The target is the flagellar assembly protein FliH from Paenibacillus: MTMKEQILQDAEAFANEQVDQAMRECATLREQADAEINAWWDGRRSEDEAHIALSRQTGFDEGYQQGIAQAEDALREEHSEMLSEARTILEQAYKLKQQIIQESEPFLIELSASIAEKIIGRQLSLNPEWVVELIQSVLSRRREKGIIALCVAPSQFAYIQDAREELLTSIDSQAELQIIPDSTVLDRGCVIRSSFGSIDARIDTQLKEIKSALQQMATQNEGSRS

The starting binder is a nanobody, numbered sequentially along its chain: QVQLVESGGALVQPGGSLRLSCAASGFSFPPLIMRWYRQAPGKEREWVAGMILLGGSTSYEDSVKGRFTISRDDARNTVYLQMNSLKPEDTAVYYCNVLSLFTYWGQGTQVTVSS

Computed backbone of the complex, before any changes:
């Protein structure tokens, strides 16, 4: 072996050692870089999962609150509609009640007058003395002096004439009572005529006048209520 | 003592005016309705105007509507018939009529409308 060959071998061995050391240093740097990259990706993944979880919770909370608000509004609207419908039904019921009363008043007045007419007619047939009391009541309403014409039904004339003494107690002692059969008096009532006017106490006339007055009052009250 | 006193009947020219009054007194049961009727010669008595005393509601026969006005004195039971634009066909005896317990008629007052 020459000195030149030994020097070349030693230089080549040193060069190889330097390359080997550089390759180990590169491997270490690559391992560190890979570890840093993996750590960076692991941190990024963990952060993304936290963002996804937060977004999912936020979306759930917002959807839950919106769902509650929508349910509350729907319920409130339904209650408002029910209250409005109830008010409408109540108003219609009051209007119908008033209409029934208005339609019933003329019928009840007519029925009541018809019943009264039948009862009065029966009483006059069963109790003839009531006719004299009625006439006395009418005569006492005007205590006039002079001639008083008591107009009665022709069928009642004889009976009333027989009661003349009783009738005279109801008039002024200076008055003259004339009992007159009058075909315009058809019932057991009477008409009284004098110089100061007349009193019509015919039973059917009085019932008709009272019925008419009650019906007019019902119409007047209807106008006043509105 | 019930009294009905009518007054105010007179002779007037066509187109003239006249006021009738009906004073009611002595009623123990208060008057409910006071009315005016009229009777022309040879005709039947006809209703002219009426007033329900409680509330003062008034009503008129069609031929006098707008020409005649019924009114009352609130201080007393007196009812008036104001007759305007009088026509010859308004010539009649005008009667006061009061519904109370019975129907009361006055004597009537003569209204004559002629030229």
């Amino acid at each position: 072996m020459t000195m030149k060959e030994q020097i070349l071998q030693d230089a080549e061995a040193f060069a190889n050692e330097q390359v080997d050391q550089a390759m180990r240093e590169c491997a270490t740097l690559r391992e560190q870089a890979d570890a840093e990259i993996n750590a960076w990706w692991d941190g990024r993944r963990s952060e993304d999962e936290a963002h996804i979880a937060l977004s999912r919770q936020t979306g759930f909370d917002e959807g839950y609150q919106q769902g509650i608000a929508q349910a509350e509004d729907a319920l409130r609207e339904e209650h408002s509609e029910m209250l409005s419908e109830a008010r409408t039904i109540l108003e219609q019921a009051y209007k119908l009640k008033q209409q029934i009363i208005q339609e019933s008043e003329p019928f009840l007045i007519e029925l009541s007058a018809s019943i009264a007419e039948k009862i009065i007619g029966r009483q006059l047939s069963l109790n003839p003395e009531w006719v004299v009391e009625l006439i006395q009541s009418v005569l006492s309403r005007r205590r006039e002096k002079g001639i008083i014409a008591l107009c009665v039904a022709p069928s009642q004339f004889a009976y009333i004439q027989d009661a003349r003494e009783e009738l005279l107690t109801s008039i002024d002692s200076q008055a003259e009572l004339q009992i007159i059969p009058d075909s315009t008096v058809l019932d057991r009532g009477c008409v009284i005529r004098s110089s100061f006017g007349s009193i019509d106490a015919r039973i059917d006339t009085q019932l008709k006048e009272i019925k008419s007055a009650l019906q007019q009052m019902a119409t007047q009250n209807e106008g006043s209520r509105s | 003592q019930v009294q009905l006193v009518e007054s105010g009947g007179a002779l007037v020219q066509p187109g003239g005016s006249l006021r009738l009054s009906c004073a009611a007194s002595g009623f123990s049961f208060p008057p409910l309705i006071m009315r005016w009727y009229r009777q022309a010669p040879g005709k039947e008595r006809e209703w002219v105007a009426g007033m329900i005393l409680l509330g003062g509601s008034t009503s008129y026969e069609d031929s006098v509507k707008g020409r005649f006005t019924i009114s009352r004195d609130d201080a007393r039971n007196t009812v008036y018939l104001q007759m305007n634009s009088l026509k010859p066909e308004d010539t009649a005896v005008y009667y006061c009529n009061v519904l109370s317990l019975f129907t009361y008629w006055g004597q009537g007052t003569q209204v004559t409308v002629s030229s």

All structures and outcomes here are model predictions, and none has been tested by experiment.

## Design 1

Q: Binder L54, in CDR2, hydrogen-bonds through its backbone to target Q220. Does binding get worse or better with L54Y?

A: Most likely neither. Y54 makes no lasting contact, while binder T103 now rests against target D200. The loss and gain may offset each other. The starting binder remains the parent sequence.

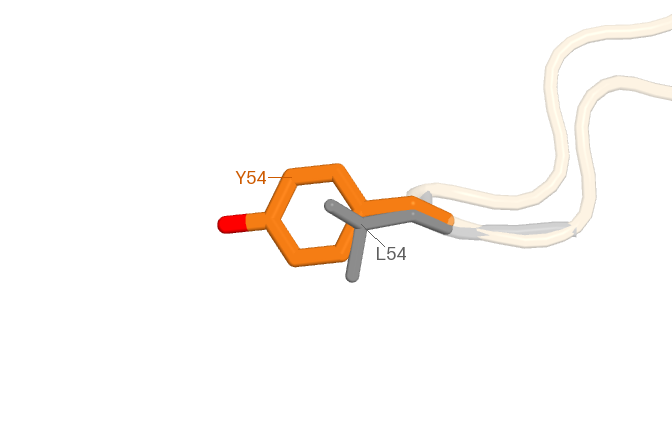
L54Y has no target residue near enough to draw; close-ups show old side chains in gray, new ones in orange and target residues in blue. These views use one predicted model apiece and draw its polar contacts as dashes; a bond that most other predictions lack is treated as absent in the text.

## Design 2

Q: L53, in CDR2, has no steady contact with the target. Were the binder to carry L53Y, how would it fare?

A: Likely better than the parent sequence, so L53Y is kept. Y53 makes no steady contact either, leaving the gain unexplained.

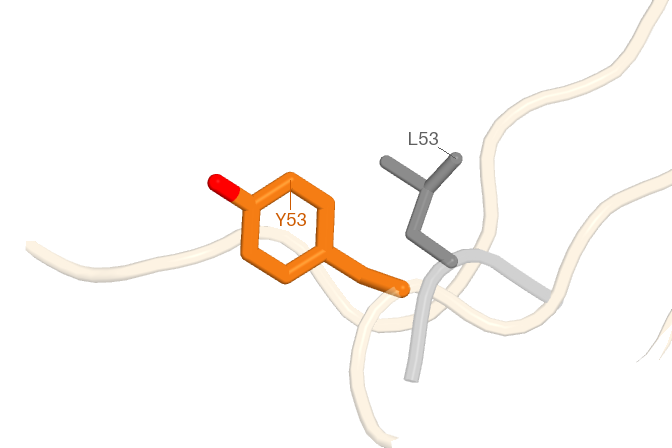
L53Y, with no target residue near enough to draw.

## Design 3

Q: Binder S57 (CDR2) grazes target Q220, and S100 (CDR3) grazes target I210. T103 (CDR3) pairs backbones with target D200 and hydrogen-bonds to target Q206. Does S57F+S100A+T103L weaken or strengthen binding?

A: It is predicted to weaken it greatly, and the binder cannot be placed reliably. Leucine lacks the threonine hydroxyl and may crowd the backbone pairing, but any of the three mutations could be responsible.

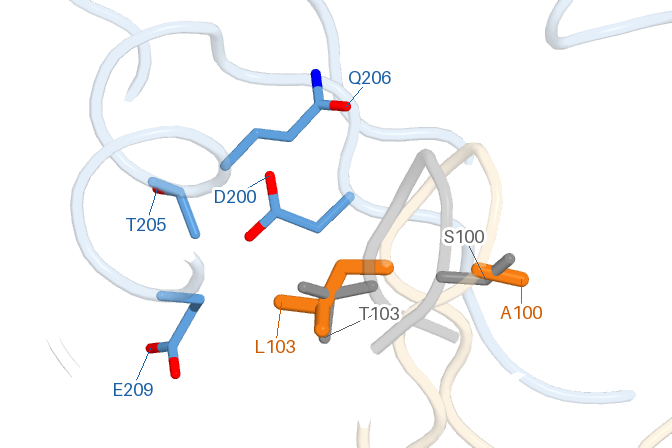
T103L and S100A with target D200, T205, Q206 and E209.

## Design 4

Q: Binder I33, in CDR1, lies against target A213. Good or bad for binding: I33E?

A: Good, by prediction. E33 forms a salt bridge with target R225, which plausibly outweighs a small hydrophobic contact. The parent sequence now carries I33E+L53Y.

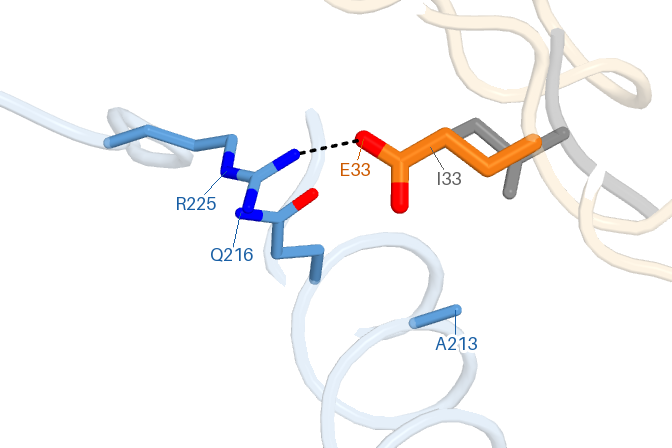
I33E with target A213, Q216 and R225.

## Design 5

Q: Binder S28 (CDR1) hydrogen-bonds to target R141, G55 (CDR2) brushes target Q220, and L99 (CDR3) sits against target E209 and I210. Does binding get worse or better with S28F+G55K+L99F?

A: Much worse, most likely. F28 only skims R141, K55 leans on Q220, and F99 keeps the leucine's partners. Binder F102 gains target Q206, but L32 loses target I210, and I52 and L54 lose target M217. This suggests a binder shifted along the helix, though this design alone cannot say which mutation shifts it.

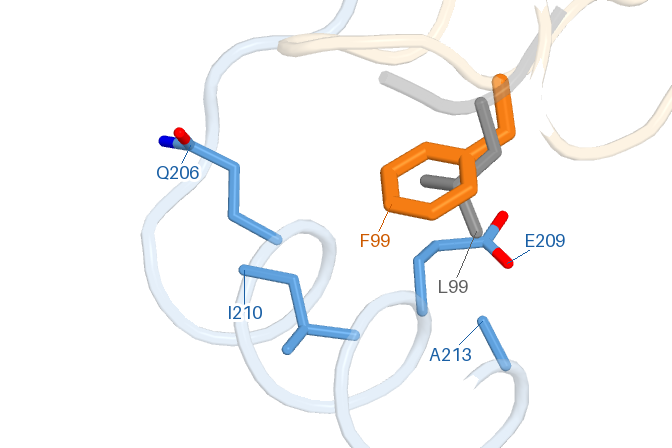
L99F with target Q206, E209, I210 and A213.

## Design 6

Q: Were the binder to carry only L99F, replacing the leucine against target E209 and I210, how would it fare?

A: Likely far worse than the parent sequence. F99 still touches both residues, but the same contacts with I210 and M217 vanish elsewhere. L99F is therefore enough to reproduce the damage in design 5. The ring probably needs more room than the site offers and props CDR1 and CDR2 away from the helix.

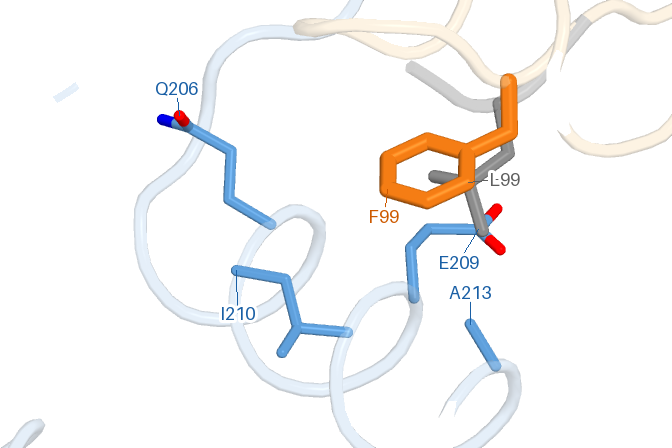
L99F alone with target Q206, E209, I210 and A213.

## Design 7

Q: Binder G55 only just reaches target Q220. Does G55K alone weaken or strengthen binding?

A: Neither; predicted binding holds steady. K55 lies against target M217 and hydrogen-bonds to target N221. Fixing a flexible lysine in place may cost as much as those contacts return. The parent sequence is unchanged.

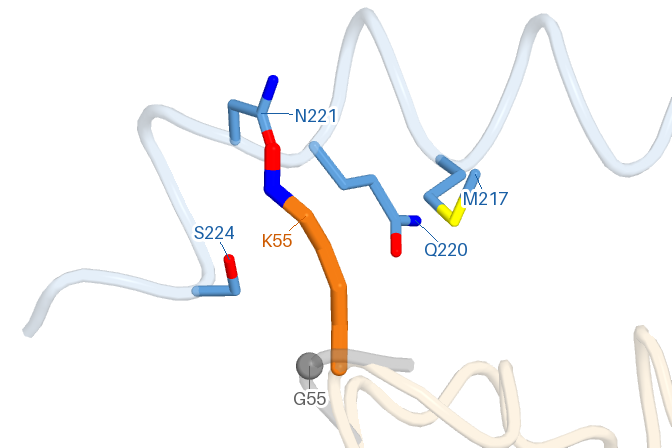
G55K with target M217, Q220, N221 and S224.

## Design 8

Q: Binder P30 (CDR1) has no steady contact, I52 (CDR2) covers target A213, Q216 and M217, and T103 bonds to target D200 and Q206. Good or bad for binding: P30K+I52L+T103S?

A: Neither, as modelled, and the mutations are dropped. K30 stays clear of the target, L52 gives up A213, and S103 keeps its backbone bonds but loses the side-chain bond to Q206. Binder L32 gains M217, while Q1, S28 and L54 lose target R143, R141 and M217, respectively. The conservative swaps at 52 and 103 seem to preserve what matters most.

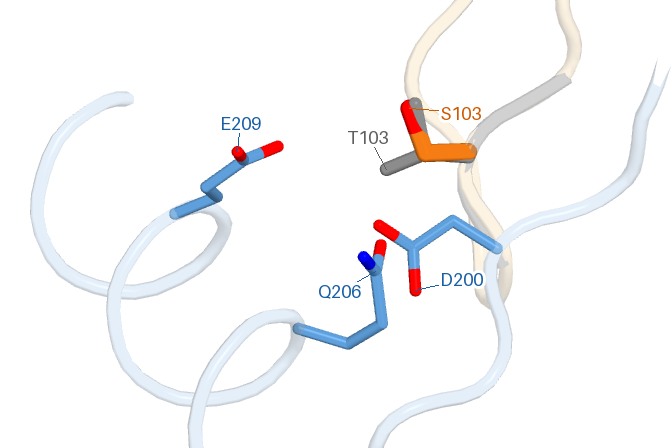
T103S with target D200, Q206 and E209.

## Design 9

Q: Binder L101, in CDR3, lightly touches target R141, Q206 and I210. Does binding get worse or better with L101G?

A: Worse, most likely. G101 keeps only a faint contact with Q206, and binder S28 loses its bond to R141. New contacts from binder V2, L32 and F102 do not compensate. Glycine probably leaves a gap and loosens the loop.

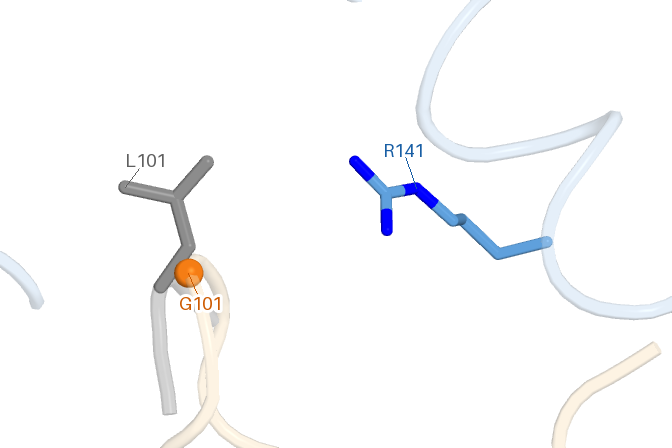
L101G with target R141.

## Design 10

Q: Binder I52 rests on target A213, Q216 and M217. Were the binder to carry I52R, how would it fare?

A: Likely worse than the parent sequence. R52 hydrogen-bonds to target Q216 and Q220 and still touches M217, but loses A213. The new bonds may not repay the cost of partly burying a charge on a patch suited to an aliphatic side chain.

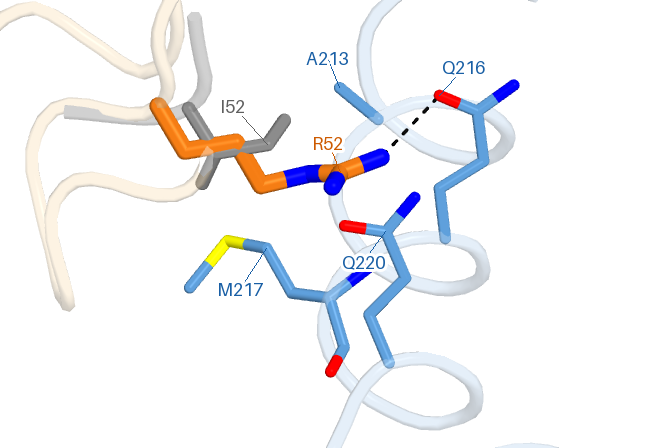
I52R with target A213, Q216, M217 and Q220.

## Design 11

Q: Binder M34 (CDR1) has no steady contact, G55 grazes target Q220, and T103 bonds to target D200 and Q206. Does M34E+G55R+T103S weaken or strengthen binding?

A: It is expected to weaken it. E34 makes no lasting contact, R55 meets target M217, and S103 retains its backbone bonds. Position 34 usually points into a nanobody's core, so a charge there could disturb the fold, although M34E is not tested alone.

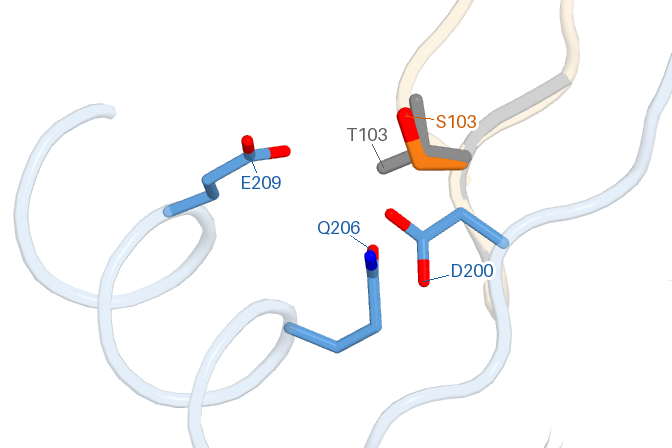
T103S with target D200, Q206 and E209.

## Design 12

Q: In the binder's CDR3, L99 sits on target E209 and I210, L101 brushes target R141, Q206 and I210, and T103 bonds to target D200 and Q206. Good or bad for binding: L99V+L101W+T103P?

A: Very bad, by prediction, and no trustworthy bound arrangement emerges. Proline has no backbone NH to donate and could break the pairing with D200. Valine may also underfill its site and tryptophan overfill its own, so the cause remains open.

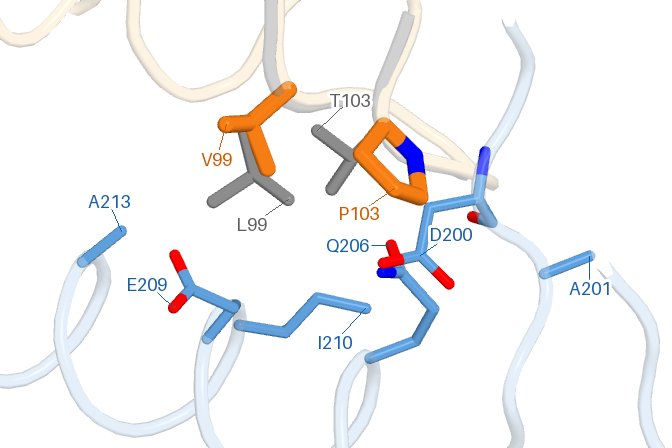
T103P and L99V, laid onto the parent sequence's pose, with target D200, A201, Q206, E209, I210 and A213.

## Design 13

Q: Binder I52 contacts target A213, Q216 and M217. Does binding get worse or better with I52L alone?

A: Most likely neither, so I52 stays. L52 keeps Q216 and M217 and loses A213. Since arginine also loses A213, its poorer result probably reflects charge or length instead.

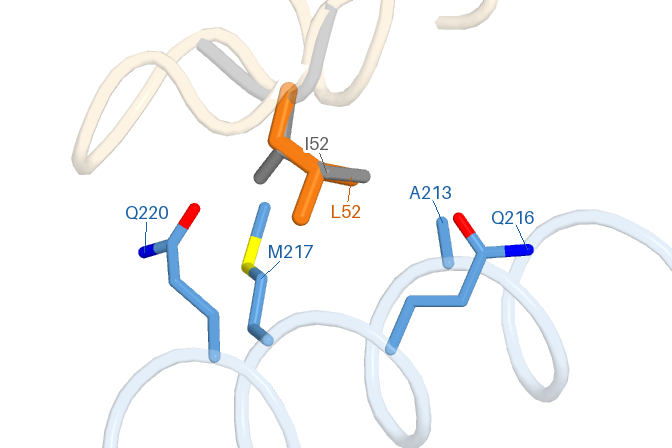
I52L with target A213, Q216, M217 and Q220.

## Design 14

Q: In CDR2, binder S57 contacts target Q220 and S59 grazes target R225. In CDR3, F102 nestles among target L134, V138, R141, I199 and A201. How would a binder carrying S57Y+S59T+F102L fare?

A: Likely worse than the parent sequence. Y57 stays on Q220, T59 skims target Q216, and L102 keeps every partner except L134. Leucine may fill this largely hydrophobic pocket less deeply, though the CDR2 mutations could also contribute.

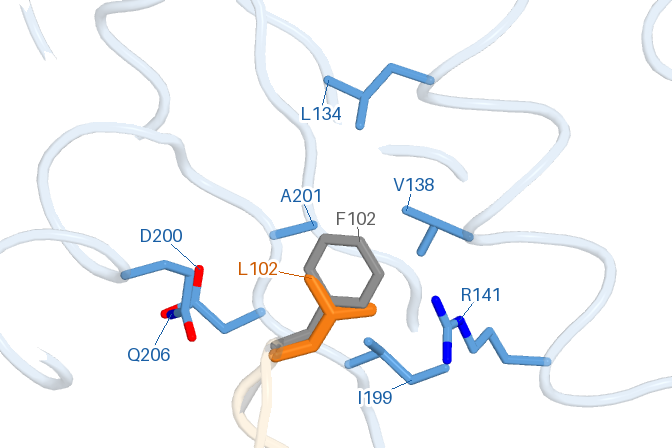
F102L with target L134, V138, R141, I199, D200, A201 and Q206.

## Design 15

Q: Binder M34 makes no lasting contact, I52 covers target A213, Q216 and M217, and T103 bonds to target D200 and Q206. Does M34D+I52L+T103S weaken or strengthen binding?

A: The prediction is that it weakens it. D34 stays off the target, L52 and S103 behave as in design 8, and binder S28 again loses target R141. Because design 8 tolerates those changes, suspicion falls on an acid in the core, as in design 11.

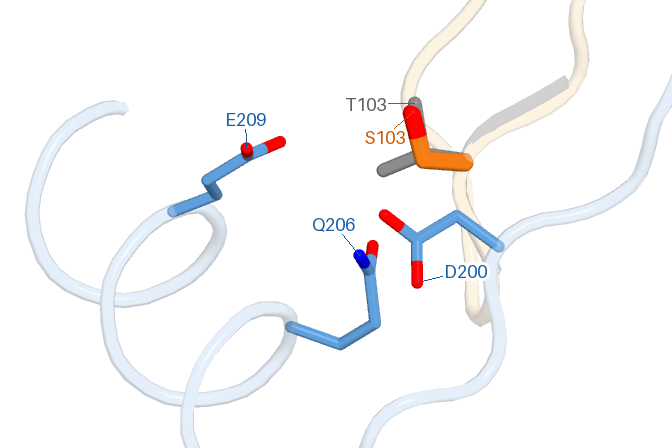
T103S with target D200, Q206 and E209.

## Design 16

Q: Binder L99 lies against target E209 and I210. Good or bad for binding: L99R?

A: Very bad, as modelled, with no dependable placement of the binder. Arginine might seem a natural partner for E209, but binder R35 already pairs with that glutamate in the starting complex. Like phenylalanine, arginine is probably too large here.

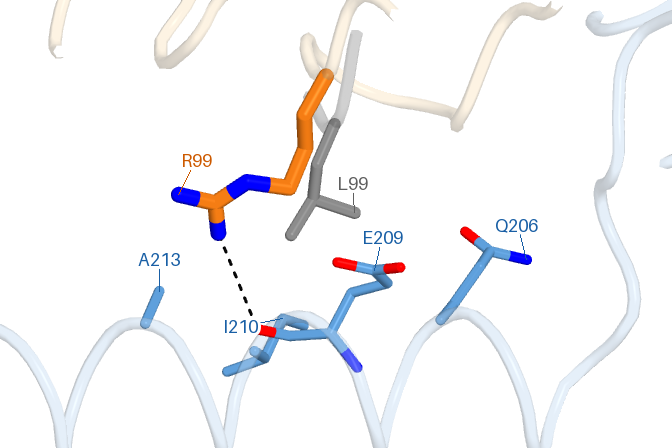
L99R with target Q206, E209, I210 and A213.

## Design 17

Q: Binder L54 touches target M217 and bonds through its backbone to target Q220. L101 brushes target R141, Q206 and I210, and T103 bonds to target D200 and Q206. Does binding get worse or better with L54R+L101E+T103S?

A: Better, most likely, and all three are kept. E101 forms a salt bridge with R141, while binder S28 loses its bond to that arginine. R54 keeps only the Q220 bond, and S103 only the D200 pairing. The salt bridge is the most plausible source of the gain, but no variant isolates it.

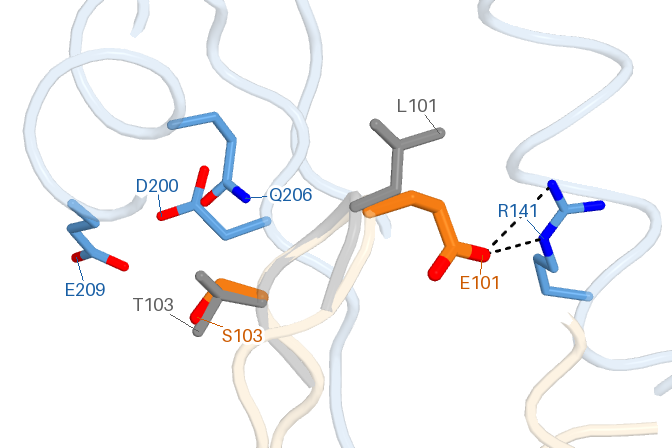
T103S and L101E with target R141, D200, Q206 and E209.

## What the predictions favor

The best design carries I33E+L53Y+L54R+L101E+T103S and is predicted to bind far better than the starting binder, with moderate confidence in its interface.

Its sequence is: QVQLVESGGALVQPGGSLRLSCAASGFSFPPLEMRWYRQAPGKEREWVAGMIYRGGSTSYEDSVKGRFTISRDDARNTVYLQMNSLKPEDTAVYYCNVLSEFSYWGQGTQVTVSS

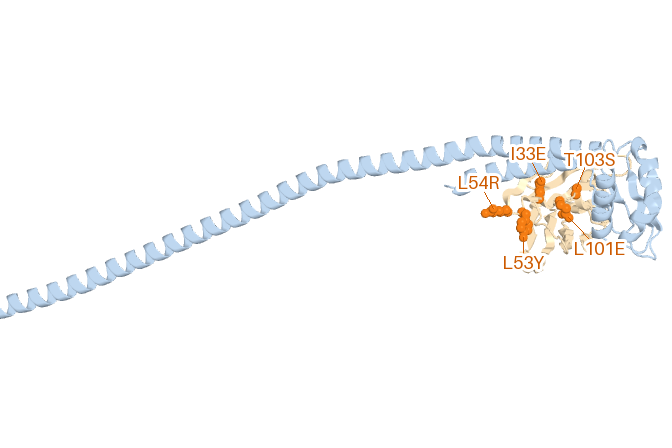
The final complex, with the target in pale blue, the binder in pale orange and mutated side chains as orange spheres.

CDR3 and the adjoining framework carry much of the modelled interface. Binder S103 and W105 pair backbones with target D200 and S198 along a strand, and either serine or threonine suits position 103. Binder F102 fills the pocket around target L134, V138, I199 and A201, where an aromatic ring seems preferable.

On the helix bearing target E209, I210 and M217, the predictions favor leucine at binder 99, isoleucine or leucine at 52, and keeping R35 opposite E209. Acids near target arginines look useful: binder E101 pairs with R141, and E33 helps when introduced, although its bridge to R225 is not among the final contacts. Tyrosine is favored at 53 for reasons the contacts do not reveal.

The predictions argue against bulky residues at binder 99, arginine at 52 and glycine at 101. Acids at 34 and leucine or proline at 103 also look risky, though they are seen only alongside other mutations.